The target is a superoxide dismutase from Euteleosteomorpha, possibly a single domain of it: MSRRESPPPPPPPPQLLGGQRGECEDRPERAEPLSDAEREIIQDTWGHVYKSCEDVGVSVLIRFFINFPSAKQYFSQFRDMDDPEEMEQNSQLRQHACRVMNALNTVVENLNDPEKVSSVLALVGKAHALKHKVEPIYFKILCGVILEVLSEDFPDYFPAEVQVVWVKLMGALYWHVTGAYTEAGWLQVSSSAV

The starting design is an 85-residue minibinder: NLEELFEEYAEKLEEIFEDFLEKGGDDEELMEAFFDAAMEFYDELEDISDDDDEAWDIFFEFLKIFVDLRSEFKKKKKERRKRRQ

Computed backbone of the complex, before any changes:
Amino acid sequence: MSRRESPPPPPPPPQLLGGQRGECEDRPERAEPLSDAEREIIQDTWGHVYKSCEDVGVSVLIRFFINFPSAKQYFSQFRDMDDPEEMEQNSQLRQHACRVMNALNTVVENLNDPEKVSSVLALVGKAHALKHKVEPIYFKILCGVILEVLSEDFPDYFPAEVQVVWVKLMGALYWHVTGAYTEAGWLQVSSSAV
Amino acid sequence: NLEELFEEYAEKLEEIFEDFLEKGGDDEELMEAFFDAAMEFYDELEDISDDDDEAWDIFFEFLKIFVDLRSEFKKKKKERRKRRQ
């Protein structure tokens, strides 16, 4: 079953996938580990943000779709929606915004267990690569949009020191997702080898 | 229905978990079996549900079970090493 073809621009040829197994085995937690103090900063600041998670998530999605409208290609119900006021009032968009924020909340709740964080992000990444065929760059863009919204809407909780830690977290998230995409492309190429 | 499908696959994960504890499989093999079950579950969710958002929500809850069982497997593996003291 599993034929999930969205019509994005075709990616370049997958020569990277064909030549490399990635001998990194199962050592994911050393790629930019957060210190105990840094994890505490994330958890404390996230607690303030999450009180308003629906509205924050809506602001994130609106900015994401307005500034990067090609991202809407993956969302049939938002594809023709261009008016930010319509977006803000749309119940399906608000529900999706909550899903984005709840996924991030799951990561933050498990920050003290790096293997759980790695497992969650690997599964989310592989599902998007294999089922939804979403270009991985959109995860990086979304992370940047999240940081912009948090910094602008909660300036008292996001001084420069806090922003540096959140940038580090977002880099780690993207690193895990791209690793999952590499594995998914390798497995996909191998299983369809003829 | 969706609730019955969820329970079916949650039981499948627990069966895989118990089989690996008894037979002595490693973490990588467990993860592979868990991942295969999770993708099969998602395929069936998409066949039953007309709403992709609903299927994703259910799949995301399932992943939490997945992650918790892997963590428990690693704990039991560490407990077996301690018994060698």

The site is a largely helical surface where the target's nonpolar A103, V120, L123, V124, A127 and L130 lie among its charged R99, E115, K116 and K131. The binder meets it with helices 2 and 3. Each variant is made from the best design so far, called the parent. All structures and outcomes here are computed predictions, not laboratory measurements.

## Valine 67

Binder V67, in helix 3, rests against the target's K116, S119 and V120. What does V67→A do?

The variant ranks better and becomes the parent. A67 keeps only the K116 contact, while binder F60 gains one with target V120. The smaller side chain may let the helix settle more snugly.

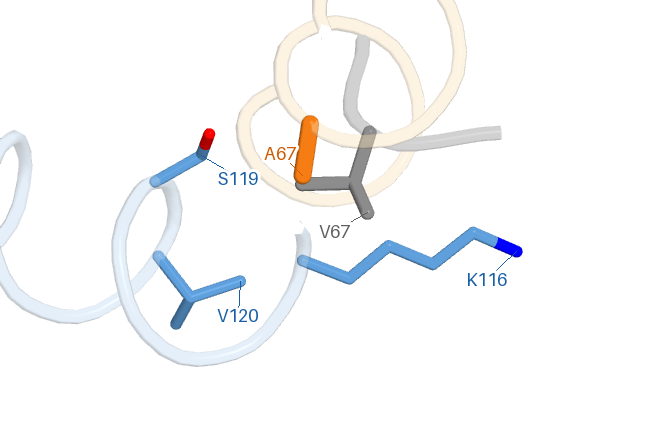
V67→A is shown with target K116, S119 and V120, with the old side chain gray, the new one orange and target residues blue. Throughout, dashed lines are the polar contacts of just the one model drawn; the description keeps to bonds found in a majority of the models.

## Positions 64 and 71

In helix 3, binder K64 touches target T106, and binder S71 grazes target D113, E115 and K116. How do K64→V and S71→K fare together?

The pair is expected to help, and both carry forward. K71 forms a salt bridge with D113, while V64 only brushes target T106, K116 and V120. Binder M31 and F34 also gain contact with target L123, and binder M39 with target K131. The new charge pair plausibly contributes, though the mutations are not tested separately.

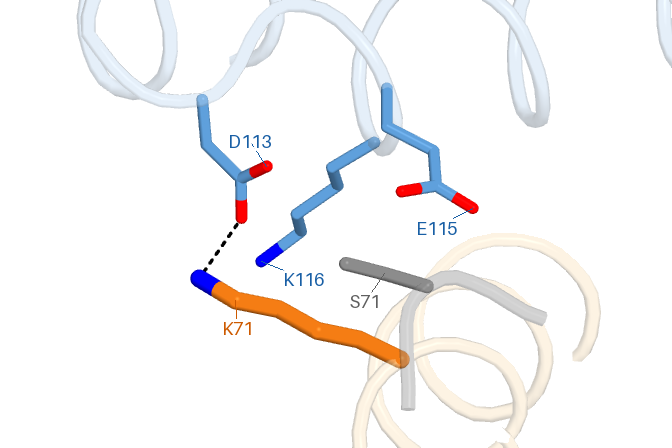
S71→K is shown with target D113, E115 and K116.

## Positions 31, 35 and 42

Along binder helix 2, M31 touches target L123, F35 lies against target L123, K126, A127 and L130, and Y42 meets target K131 and hydrogen-bonds to H132. What follows from M31→F, F35→M and Y42→W?

This variant ranks far lower and is dropped. It cannot be placed reliably on the target, so its contacts are unknown. Reshaping these side chains may spoil the fit of helix 2.

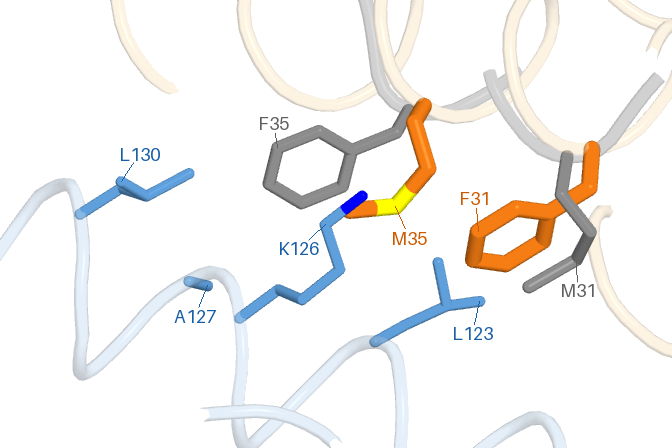
F35→M and M31→F are overlaid on the parent's pose beside target L123, K126, A127 and L130.

## Positions 35 and 42

Binder F35 covers the patch around target A127, and binder Y42 hydrogen-bonds to target H132. What happens with F35→W and Y42→F?

They are predicted to diminish binding sharply, so the parent stays. No dependable pose emerges. Tryptophan may be too bulky, and phenylalanine lacks tyrosine's hydrogen-bonding hydroxyl, so either could be responsible.

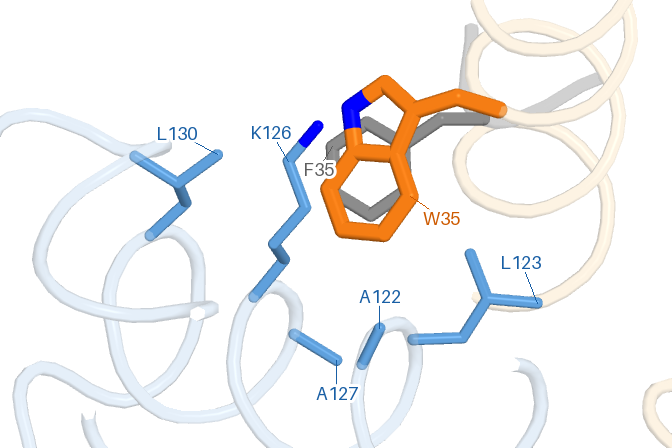
F35→W is shown with target A122, L123, K126, A127 and L130.

## Positions 54, 60 and 68

On binder helix 3, E54 grazes target R99, F60 nestles among target A103, T106, V120 and V124, and D68 forms a salt bridge with target K116. How do E54→Q, F60→L and D68→N compare with the parent?

They rank far worse and are discarded, with the binder's placement uncertain. Leucine may underfill the space left by the ring, and neutral asparagine cannot keep the salt bridge, but the effects cannot be separated.

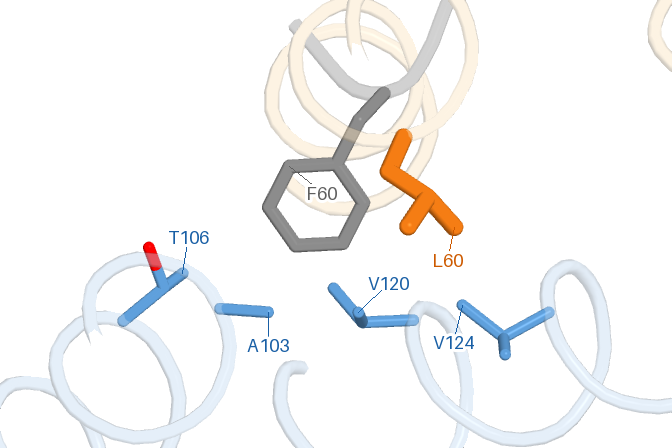
F60→L is shown with target A103, T106, V120 and V124.

## Tryptophan 56

Binder W56, in helix 3, leans on target V124 and H128. What does W56→Y do?

It is expected to hurt greatly, and W56 stays. Y56 contacts target R99 instead, while binder F34 and D68 lose their packing against target L123 and K116, respectively. The smaller ring probably cannot fill the space that tryptophan occupies.

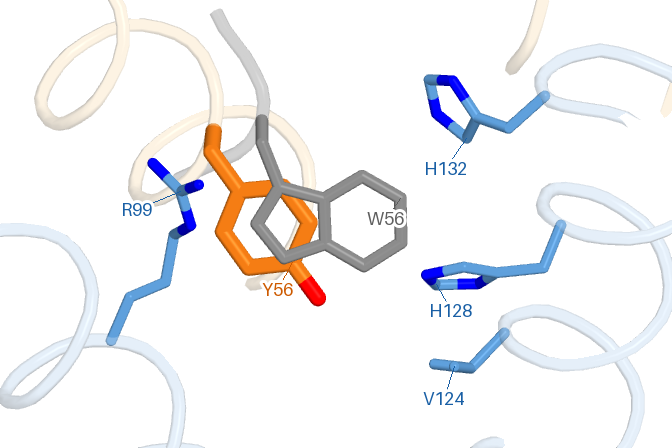
W56→Y is shown with target R99, V124, H128 and H132.

## Positions 51, 57 and 75

Binder loop residue D51 brushes target Q95. In helix 3, D57 forms a salt bridge with target R99, and binder K75 has no lasting target contact. What comes of D51→N, D57→N and K75→R?

Together they are predicted to boost binding, and this variant becomes the parent. N51 hydrogen-bonds to Q95, N57 only grazes R99, and R75 still has no steady partner. The new hydrogen bond may offset the lost salt bridge, though no single mutation can take the credit.

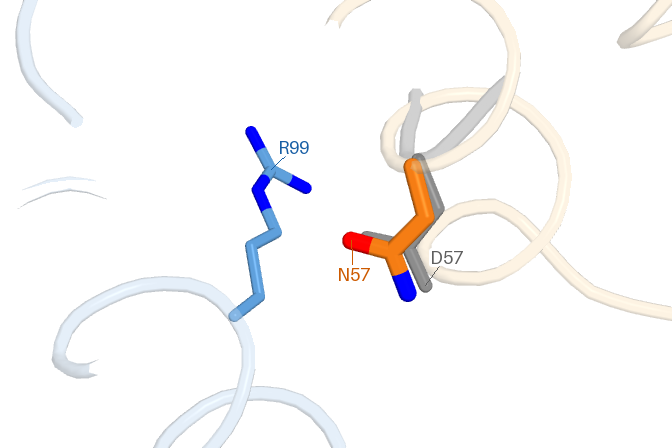
D57→N is shown with target R99.

## Positions 10, 32 and 56

Binder A10 in helix 1 and E32 in helix 2 make no steady target contact, while W56 now touches target R99, V124 and H128. How do A10→K, E32→D and W56→Y fare?

The variant ranks far lower and is set aside. In a shifted pose, K10 stays unengaged, D32 forms a salt bridge with target K126, and Y56 touches target Q95 and hydrogen-bonds to R99. Binder M31, F60 and F66 pick up target A122, N102 and S119, respectively. However, binder F34 leaves target L123, binder Y42 loses its hydrogen bond to target H132, and binder E46 its salt bridge with target K131. The new contacts apparently cannot make up for these losses and the missing tryptophan.

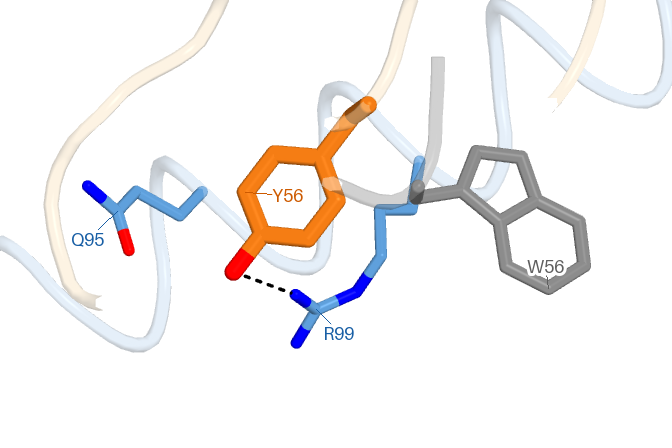
W56→Y is shown with target Q95 and R99, with the parent overlaid on the new pose.

## Position 56 alone

Binder W56 sits against target R99, V124 and H128. What does W56→Y do by itself, now that its neighbor is N57?

It ranks far worse, so the parent is kept. There is no trustworthy pose to explain why, but the result fits a need for the larger ring.

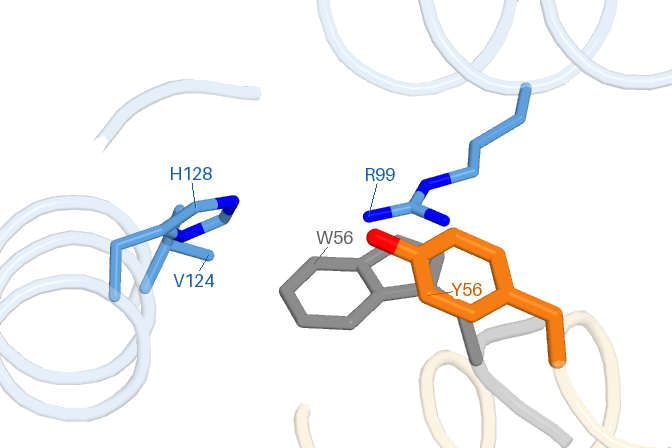
W56→Y is overlaid on the parent's pose beside target R99, V124 and H128.

## Positions 52 and 56

At the start of helix 3, binder D52 brushes target R99, which binder W56 touches along with target V124 and H128. What happens when D52→P accompanies W56→Y?

The combination is expected to hurt badly and is not kept. Its pose is unresolved. Since W56→Y alone produces a large drop, the effect of proline remains unknown.

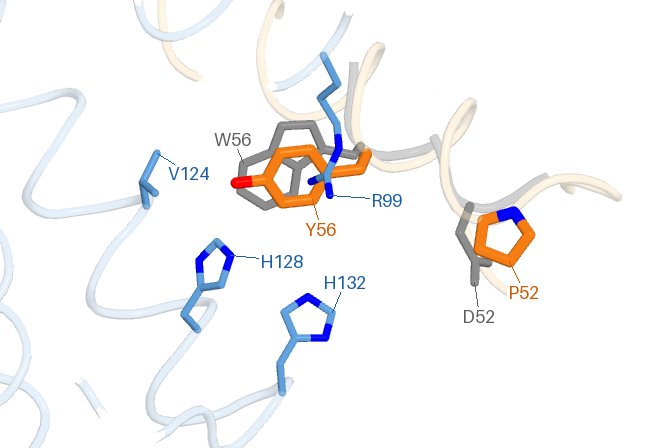
W56→Y and D52→P are shown with target R99, V124, H128 and H132.

## Positions 32, 68 and 70

Binder E32 has no steady target partner. In helix 3, D68 pairs with target K116 near the like-charged target D113, and binder R70 hydrogen-bonds to target S119. What do E32→Y, D68→Q and R70→M do?

They are predicted to diminish binding greatly and are dropped. No convincing placement emerges. Giving up the salt bridge and hydrogen bond may cost more than easing the repulsion returns.

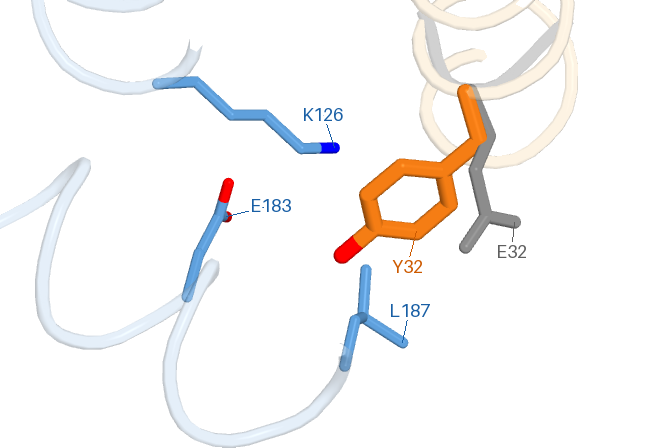
E32→Y is overlaid on the parent's pose beside target K126, E183 and L187.

## Positions 35, 53 and 60

Binder F35 and F60 cover the patches around target A127 and V124. Binder D53, in helix 3, touches target Q95, hydrogen-bonds to H96 and forms a salt bridge with R99. How do F35→Q, D53→Y and F60→I fare?

The variant ranks far lower, leaving the parent in place. Its contacts cannot be read reliably, but removing both rings and the negative charge probably disrupts packing and charge pairing.

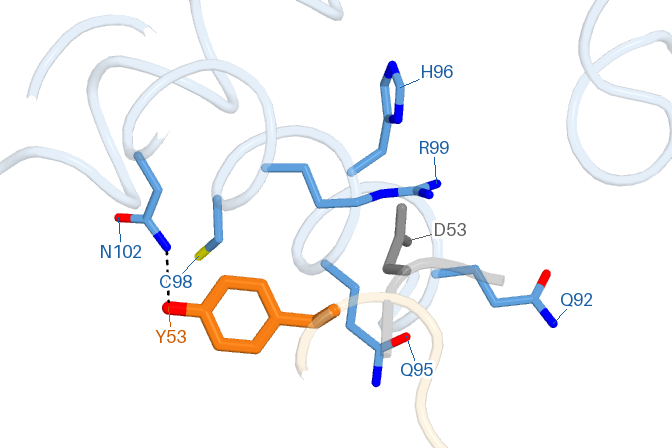
D53→Y is shown with target Q92, Q95, H96, C98, R99 and N102.

## Lysine 71

Binder K71 touches target E115 and forms a salt bridge with D113, in a target loop. What does K71→M do?

This mutation is expected to hurt severely, so lysine stays. The pose is uncertain. Methionine is similarly long but uncharged, which suggests that positive charge matters beside these acidic residues.

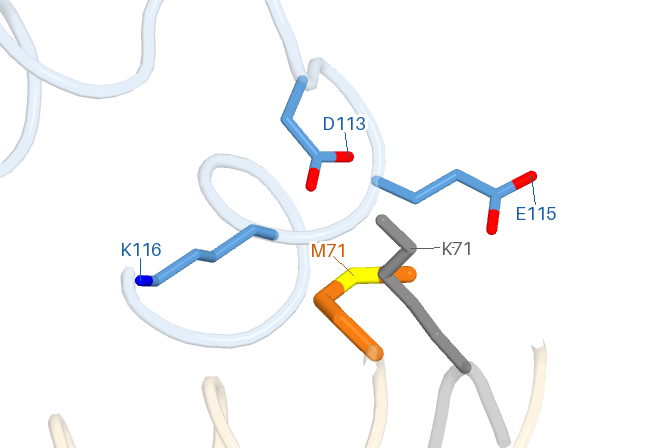
K71→M is shown with target D113, E115 and K116.

## Positions 54, 64 and 68

Binder E54 now grazes target Q95, binder V64 brushes target T106, K116 and V120, and binder D68 pairs with K116. What follows from E54→Y, V64→T and D68→E?

The set ranks far worse and is discarded. No reliable contacts are available to explain it. Glutamate keeps the charge at 68, so its extra length or either other mutation could be the cause.

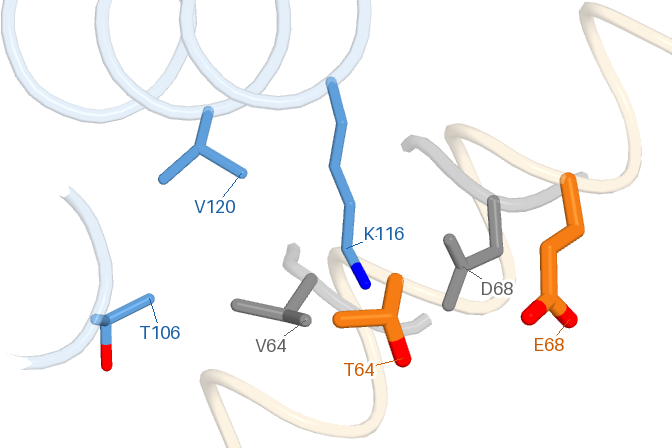
D68→E and V64→T are shown with target T106, K116 and V120.

## Phenylalanine 35

Binder F35 rests on target K126, A127 and L130. How does F35→L compare?

It is predicted to diminish binding steeply and is not adopted. No firm pose is found. Leucine is also nonpolar, so the size and flat shape of phenylalanine probably matter.

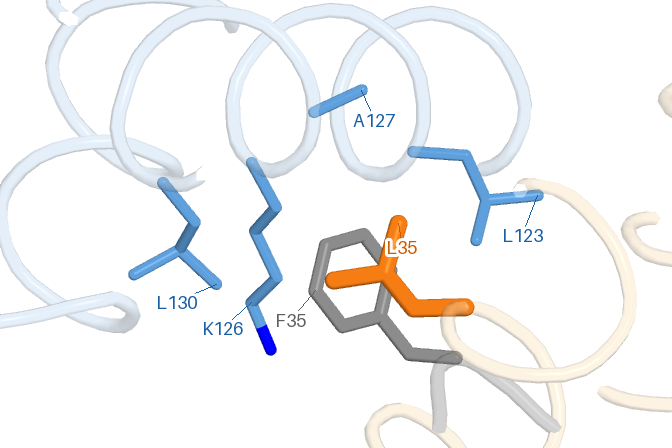
F35→L is shown with target L123, K126, A127 and L130.

## What the predictions favor

The best design ranks far higher than the start and carries D51→N, D57→N, K64→V, V67→A, S71→K and K75→R: NLEELFEEYAEKLEEIFEDFLEKGGDDEELMEAFFDAAMEFYDELEDISDNDDEAWNIFFEFLVIFADLRKEFKRKKKERRKRRQ

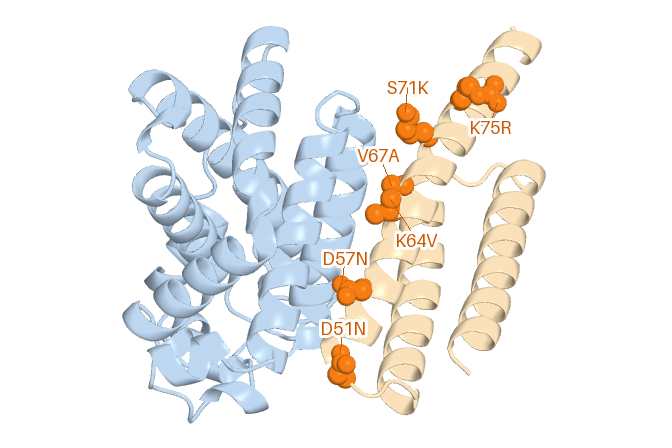
The final complex is shown with the target pale blue, the binder pale orange and side chains that differ from the start as orange spheres.

The predictions favor an aromatic core on the binder, with F35 against target A127 and L130, and W56 against target R99, V124 and H128. Single mutations support both, as well as a small side chain at binder position 67 and a positive one at 71, facing target D113. Binder F60 fills the patch around target V120 and V124, and binder M31, F34, L63 and F66 surround target L123.

Around that core, the modelled interface pairs acidic binder D53 with target R99, binder D68 with target K116, and binder D43 and E46 with target K131. Binder N51, Y42 and R70 hydrogen-bond to target Q95, H132 and S119, respectively. The individual value of these residues, and of F60, is less certain, since none is changed alone.

The predictions argue against swapping F35 for leucine or W56 for tyrosine, and against removing the charge at 71. They favor keeping the core rings intact, with matching charges and hydrogen-bond partners around them.